The starting design was an 82-residue minibinder that lay against a DUF3783 domain-containing protein from Clostridium, with a loop along a target strand and helices alongside. Every structure here was modelled, and every binding outcome is a prediction from those models rather than a measurement.

Target: MINEKKILVYGLDAEEMAKMKKSNIKMLPVNETMLNMKVFDILAEKNEVSEPNDRFKGEKILVFNAVPDVQLKLLIDLTKRAIKKKPILAVVTDTSIEWSFEQLIEHLIEEREWHKSNKKGTFTHEQE

Starting design: QKKFSDYFDEDDFLRFVPSKKEIEKAKEFLKKNIKFDNPEEAGEQFFQNFISFLELLAKGGEDPIEAYSFFSVYFSAFKELQ

A model of the two together, with the target as the first chain:
Amino acid sequence: MINEKKILVYGLDAEEMAKMKKSNIKMLPVNETMLNMKVFDILAEKNEVSEPNDRFKGEKILVFNAVPDVQLKLLIDLTKRAIKKKPILAVVTDTSIEWSFEQLIEHLIEEREWHKSNKKGTFTHEQE
Amino acid sequence: QKKFSDYFDEDDFLRFVPSKKEIEKAKEFLKKNIKFDNPEEAGEQFFQNFISFLELLAKGGEDPIEAYSFFSVYFSAFKELQ
Repeated sequence: MINEKKILVYGLDAEEMAKMKKSNIKMLPVNETMLNMKVFDILAEKNEVSEPNDRFKGEKILVFNAVPDVQLKLLIDLTKRAIKKKPILAVVTDTSIEWSFEQLIEHLIEEREWHKSNKKGTFTHEQE
Repeated sequence: QKKFSDYFDEDDFLRFVPSKKEIEKAKEFLKKNIKFDNPEEAGEQFFQNFISFLELLAKGGEDPIEAYSFFSVYFSAFKELQ
């Protein structure tokens, strides 16, 4: 368990990174050479490098660690202003911290695609 | 007035990876509340129940972060039951 507030950041450009610095939370860039690293090891700021893997090119992903709910709401609002292409937003859990970043991304993308294919009910309250 | 959907869209969807214990508890709930004998109907029941839940949270002024965690747990459980 890593109790320090940190944001794992994948796929943001320099302008987006600069805007996200307004959060005052330490950001840890994750690049294509780090996908085999465990989330725990990335949060611990270990230096590991593997063969670059570009299978997730174009994805933008922010993973929040140890951020209180009130602050998470503020961060969500910040990402909406800072990042033009909609990113995937996630929280580090006791389960995902043991995964490789690659496993985490795969799971998050699968969940997003499943949600999109079942989005039909998002307008239920509009049928008054 | 404001509805939960005004706060909860793709841009705001915060994802959690639930534990196995959380998933197993949610599976027991889903078995009692969704009929899985027709996969398409089960999917629609799940999604409509989730949207109704989000609307109740919004009416009660509940924290949307709890809604994201709830979705992650119950969606994972639903996927395992299919």

Binder Arg15 paired its backbone with target Leu89 and Val91, flanked by hydrophobic Leu14, Phe16 and Val17. Acidic residues earlier in the loop met target lysines, while the binder's third helix reached target Lys73, Trp114 and His115.

Trial 1 made the replacements Phe47Arg + Phe75Thr + Lys79Arg. Phe47 had rested on target Asn118, Lys119 and Thr122, Phe75 on target Glu111 and Trp114, and Lys79 on that same tryptophan. The variant ranked higher and was carried forward. In a shifted pose, Arg47 had no lasting contact, Thr75 met target Trp114 and His115, and Arg79 stayed on Trp114. Shedding bulk may have let the binder settle better.

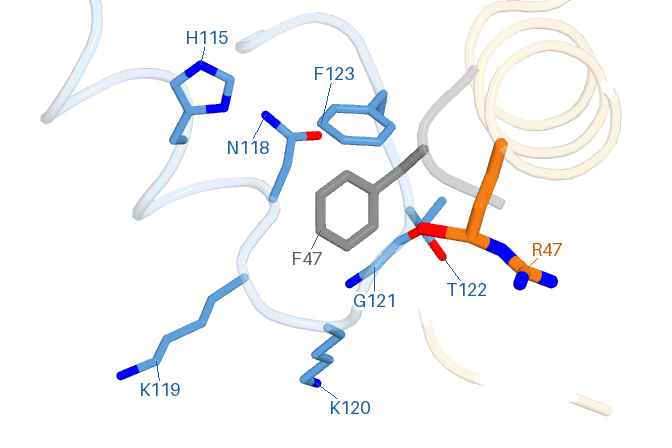
Phe47Arg near target Asn118, Lys119 and Thr122, with the old side chain gray, the new one orange and target residues blue. Each close-up shows one of several predicted models, with close polar atoms joined by dashes; the text follows the consensus of the predictions, so the two can differ.

Trial 2 tried Arg15Gln + Phe71Ile. Arg15 had lain against target Leu108 and formed a salt bridge with Glu111; Phe71 had touched target His115. The rank was essentially unchanged, and neither replacement was kept. Gln15 preserved the backbone pairing without the bridge, and Ile71 only grazed His115, suggesting that the bridge was dispensable.

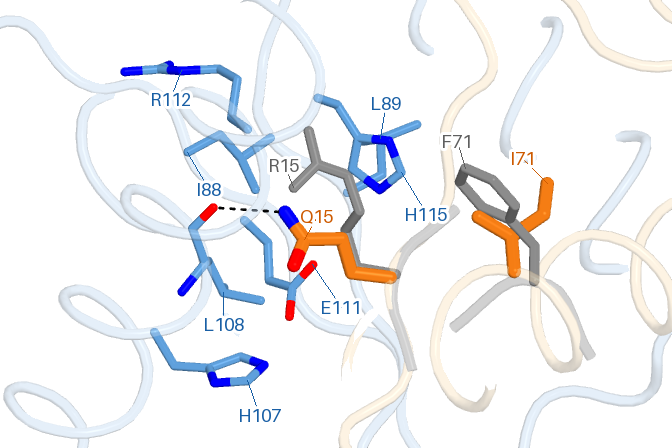
Arg15Gln + Phe71Ile near target Leu108, Glu111 and His115.

Trial 3, Arg15Met + Thr75Ile, changed the same arginine and the threonine on target Trp114 and His115. It was predicted to impair binding. Ile75 kept those partners, while Met15 lost the salt bridge and a hydrogen bond to the backbone of target Leu108. Either lost polarity or the larger Ile75 could have been responsible.

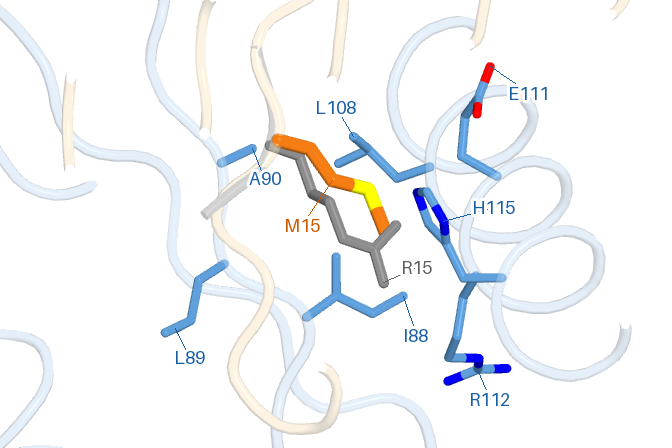
Arg15Met beside target Ala90, Leu108 and Glu111.

Trial 4 combined Asp12His + Glu44Leu + Arg79Tyr. Asp12 had paired with target Lys80, Glu44 had no regular partner, and Arg79 had leaned on target Trp114. The result was inferior by the score. Leu44 brushed target Thr124 and Tyr79 added a hydrogen bond to target Glu110, but His12 met Lys80 without a salt bridge, a loss that perhaps outweighed the gains.

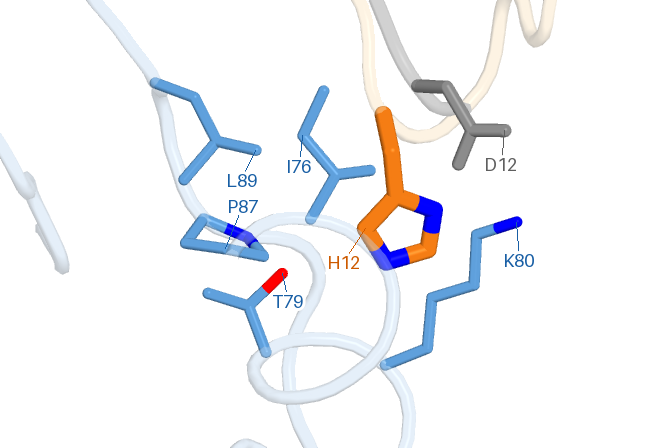
Asp12His near target Lys80 and Leu89.

Trial 5 introduced Arg15Tyr + Pro64Glu, replacing the arginine bridged to target Glu111 and a proline against target Lys73. This was expected to be a stronger binder and became the best design so far. Tyr15 retained the backbone pairing and lay among target Ile88, Ala90, Leu108, Glu111 and Arg112, while Glu64 scarcely reached Lys73. The ring plausibly suited this partly hydrophobic site, although binder Asp11 also gained bonds to target Lys86 and Lys119.

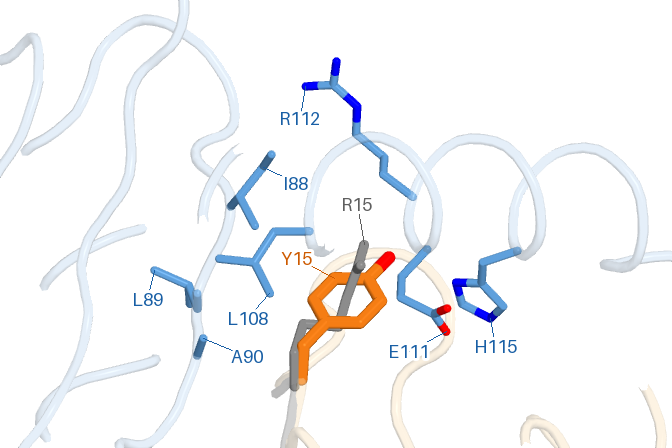
Arg15Tyr among target Ile88, Leu108 and Arg112.

In trial 6, Phe4Val + Glu66Ser replaced a ring on target Phe123 and an acid near the like-charged target Asp69. The design ranked lower. Val4 still reached Phe123, and Ser66 had no persistent contact. Since removing repulsion should help, the smaller side chain at position 4 was the likelier cost.

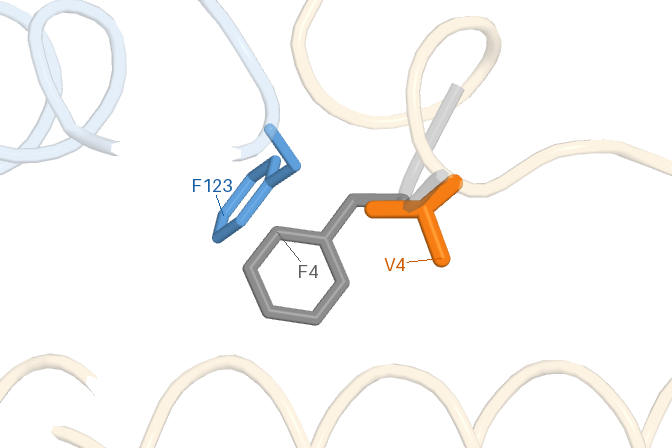
Phe4Val beside target Phe123.

Trial 7 tested Phe16Leu + Arg79Lys. Phe16 had covered target Val91 and Thr93, and Arg79 had engaged target Glu111 and Trp114. Predicted binding was far worse. Lys79 kept both partners, but Leu16 lost Thr93, and binder Asp9 and Asp11 lost their salt bridges to target Lys80 and Lys119. The flat ring may have helped seat the whole loop.

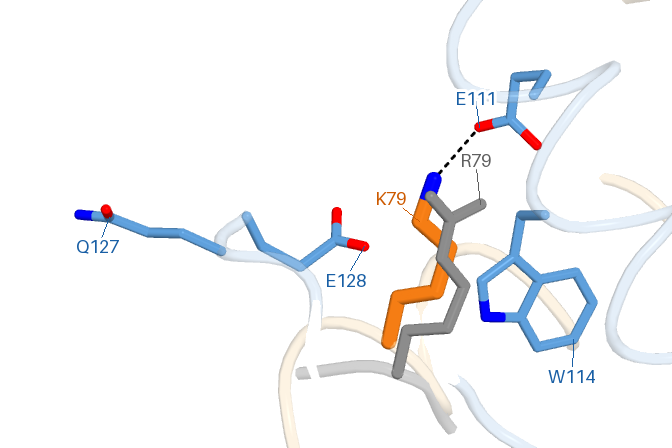
Arg79Lys near target Glu111 and Trp114.

Trial 8, Asp12Asn + Ile65Val, altered the acid paired with target Lys80 and the isoleucine against target Asp69, Leu72 and Lys73. A weaker binder was predicted. The pose moved, Asn12 touched Lys80 without a salt bridge, and Val65 no longer reached Lys73. Both lost charge and shorter reach may have mattered.

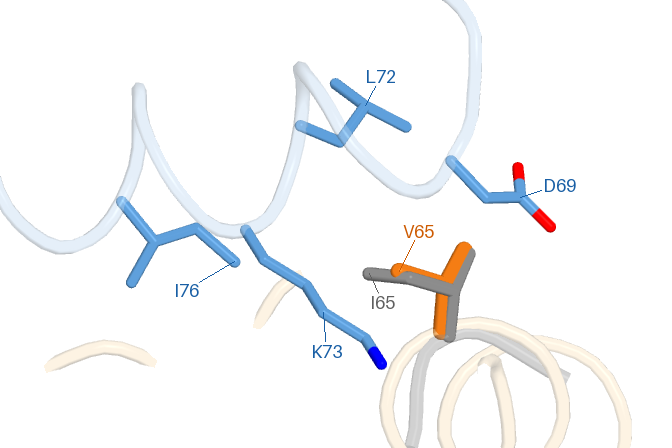
Ile65Val beside target Asp69, Leu72 and Lys73.

Trial 9 made Tyr15Glu + Pro18Ser + Gly43His. Tyr15 had occupied the site by target Leu108, the backbone of Pro18 had bonded to target Thr95, and Gly43 had skimmed target Phe123. The variant ranked far lower. It could not be placed reliably, so contacts offered no explanation, though an acid beside target Glu111 would plausibly be repelled.

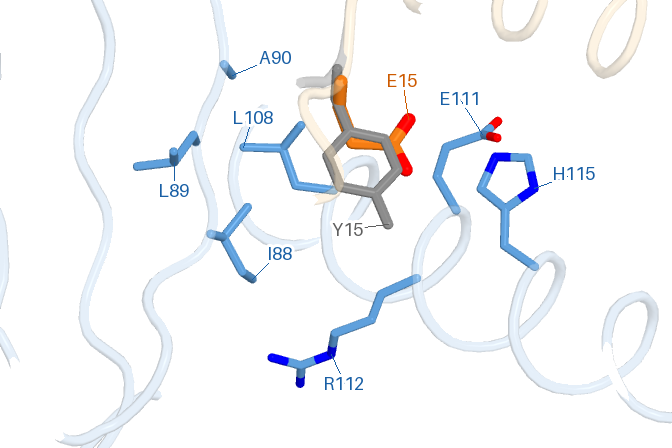
Tyr15Glu near target Leu108, Glu111 and Arg112.

Trial 10 brought Phe16Pro + Glu64Lys + Phe78Tyr. Phe16 had sat on target Val91 and Thr93, Glu64 at the fringe of target Lys73, and Phe78 on target Phe123. It was greatly inferior by the score, and no dependable pose emerged. Proline, which restricts the backbone and lacks an amide hydrogen, may have disrupted the strand pairing.

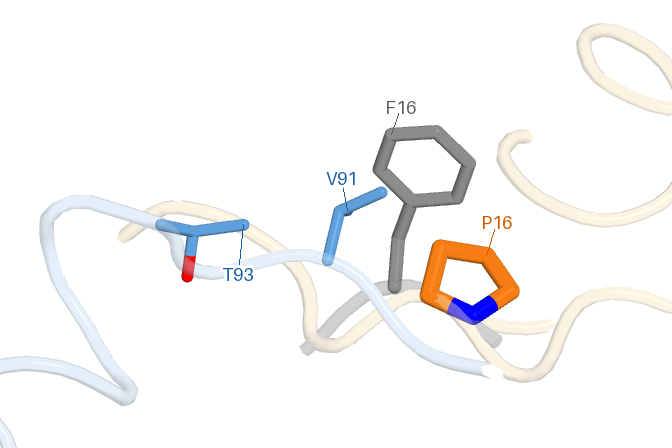
Phe16Pro beside target Val91 and Thr93.

Trial 11, Phe4Leu + Phe46Pro, replaced rings that both touched target Phe123. The pair was predicted to impair binding. The binder shifted, and neither new residue held a contact. Lost aromatic packing was a possible cause, as was proline distorting the binder's second helix.

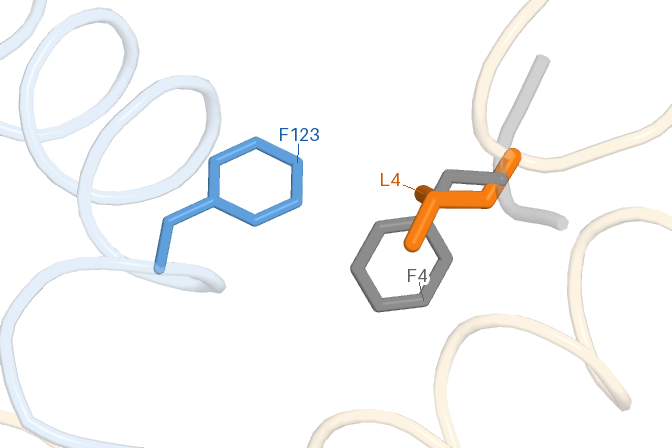
Phe4Leu near target Phe123.

Trial 12 applied Tyr15Ala + Val17Ile to the ring by target Leu108 and the valine on target Thr95, Ser96 and Trp99. It ranked lower. In an altered pose, Ile17 added target His107, while Ala15 kept the backbone pairing but packed only against target Ala90. Emptying the tyrosine's site probably cost more than the isoleucine returned.

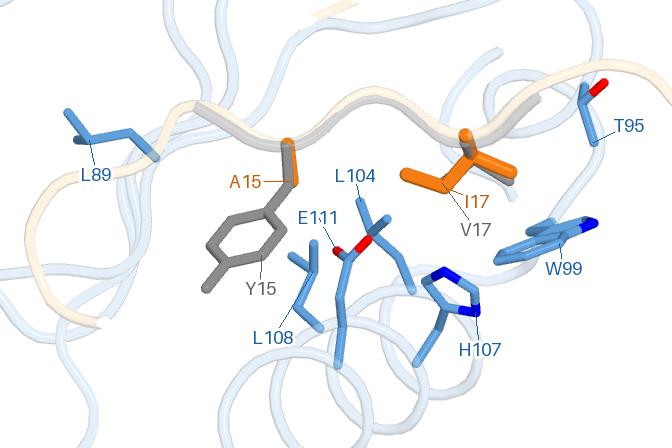
Tyr15Ala + Val17Ile near target Trp99, His107 and Leu108.

Trial 13 used Tyr15Phe + Phe16Gln + Glu64Leu, changing the rings over target Ala90 and Val91 and the glutamate grazing target Lys73. This was expected to be a much weaker binder. Phe15 kept the tyrosine's partners and Leu64 remained peripheral, but Gln16 lost target Thr93, and the salt bridges of binder Asp9 and Asp11 disappeared. The resemblance to trial 7 pointed to position 16, without isolating it.

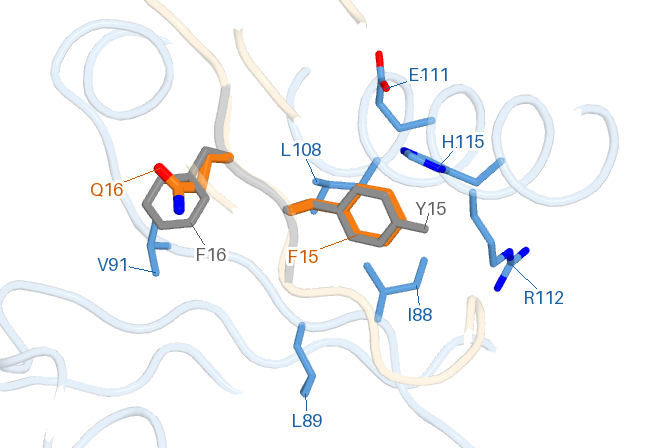
Tyr15Phe + Phe16Gln near target Ile88, Val91 and Leu108.

In trial 14, Phe16Tyr + Pro18Asp changed the ring on target Val91 and Thr93 and the proline bonded to target Thr95. The design was predicted to bind far worse, and its placement was uncertain. A poorly accommodated hydroxyl or a more flexible loop might explain this, but no contacts could confirm either.

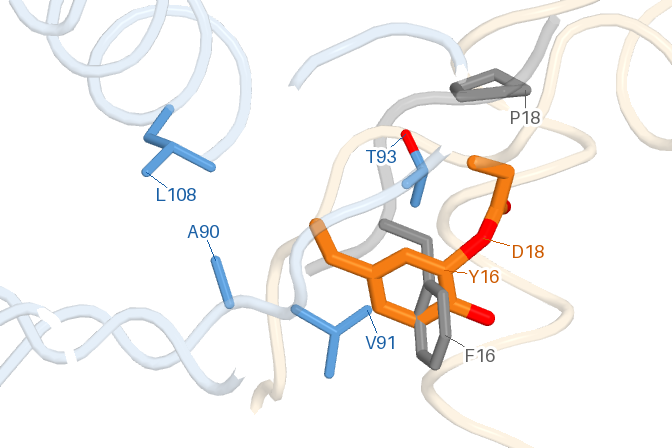
Phe16Tyr + Pro18Asp with target Val91 and Thr93.

Trial 15 tried Leu14Ser + Pro18Asn + Phe46Glu. Leu14 had nestled among target Phe64, Leu72, Ile76 and the strand from Leu89 to Val91; Pro18 had met target Thr95, and Phe46 target Phe123. It ranked much lower. No trustworthy complex was obtained, perhaps because polar side chains now faced hydrophobic patches.

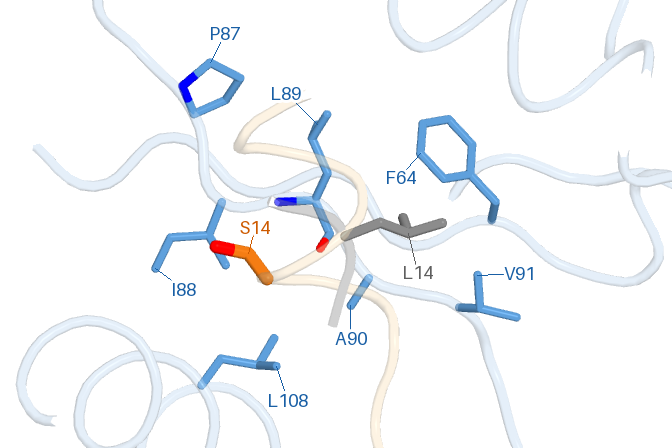
Leu14Ser, overlaid on the earlier design's pose, near target Phe64, Leu89 and Val91.

Trial 16, Tyr15Trp + Ile65Leu, revisited the ring between target Ile88 and Arg112 and the isoleucine on target Leu72. It was predicted to impair binding severely. Leu65 kept the same partners, but Trp15 lost Ile88 and Arg112 and met target His115. The pose shifted and binder Asp9 and Asp11 lost their salt bridges, suggesting that the larger ring displaced the loop.

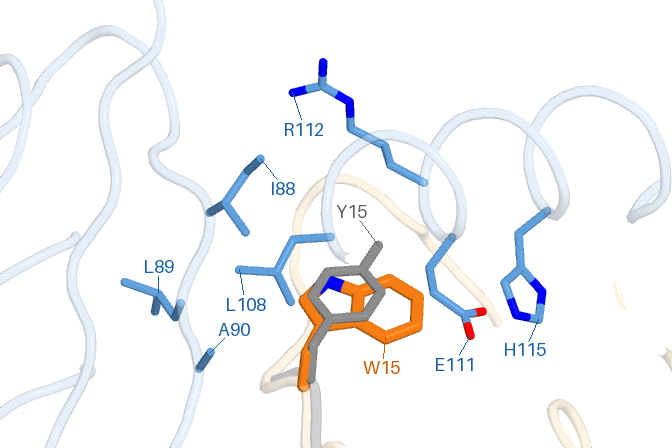
Tyr15Trp among target Ile88, Arg112 and His115.

Trial 17 paired Ala58Lys + Glu66Ser. Ala58 had no consistent contact, and Glu66 had sat near target Asp69. The variant was superior by the score, and both replacements were kept. Lys58 stayed off the interface, Ser66 lightly touched Asp69, and binder Asp63 gained packing there. Relief of repulsion was a plausible reason, which would implicate Phe4Val in trial 6, though Lys58 may also have contributed.

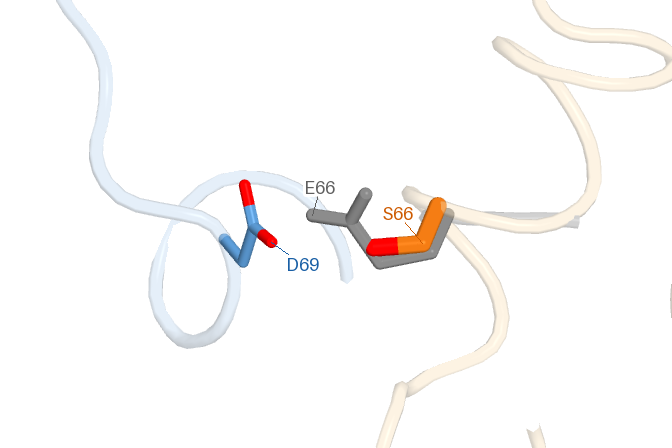
Glu66Ser beside target Asp69.

Trial 18 made Phe13Leu + Leu14Val + Tyr68Met. Phe13 had touched target His115, Leu14 had filled the hydrophobic patch around target Ile76, and Tyr68 had no stable partner. The set was predicted to improve binding and was retained. Leu13 kept His115, Val14 reached only target Ile76, Leu89 and Ala90, and Met68 remained unengaged. Binder Val17 gained target His107 and binder Thr75 regained His115, but the contacts did not clearly explain the improvement.

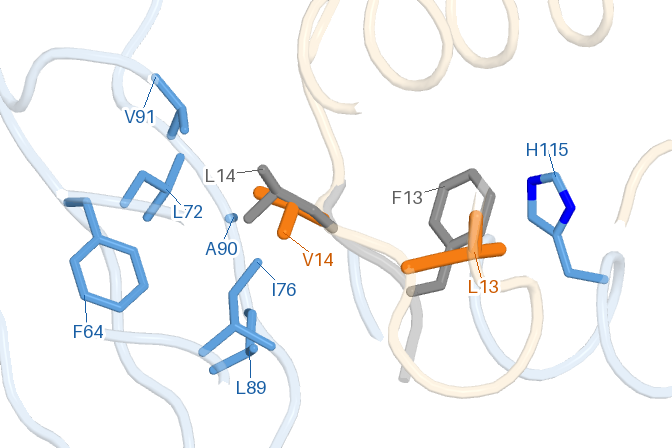
Phe13Leu + Leu14Val near target Ile76, Leu89 and His115.

That design was the best overall, carrying the replacements from trials 1, 5, 17 and 18. It ranked far higher than the start, with a confidently modelled interface.

Final design: QKKFSDYFDEDDLVYFVPSKKEIEKAKEFLKKNIKFDNPEEAGEQFRQNFISFLELLKKGGEDEISAMSFFSVYTSAFRELQ

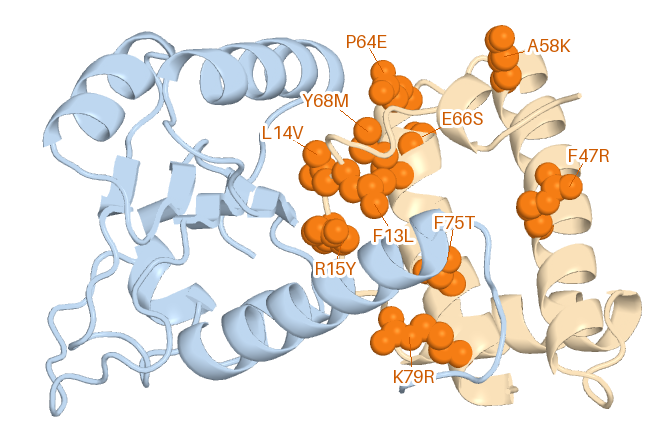
The final complex, with the target pale blue, the binder pale orange and side chains that differ from the start as orange spheres.

The predictions favored a binder loop that paired its backbone with target Leu89 and Val91, carrying an aliphatic residue at 14, tyrosine at 15, phenylalanine at 16, valine at 17 and proline at 18. Around it, they favored acids at 9, 11 and 12 facing target lysines, isoleucine at 65 on target Leu72, a neutral residue at 66 near target Asp69, threonine at 75 and arginine at 79 on target Trp114, and aromatic rings near target Phe123. They argued against alanine, glutamate or tryptophan at 15, replacing Phe16 or Pro18, a polar residue at 14, and removing the charge at 12. Because replacements always came in groups, each single-position preference remained an inference.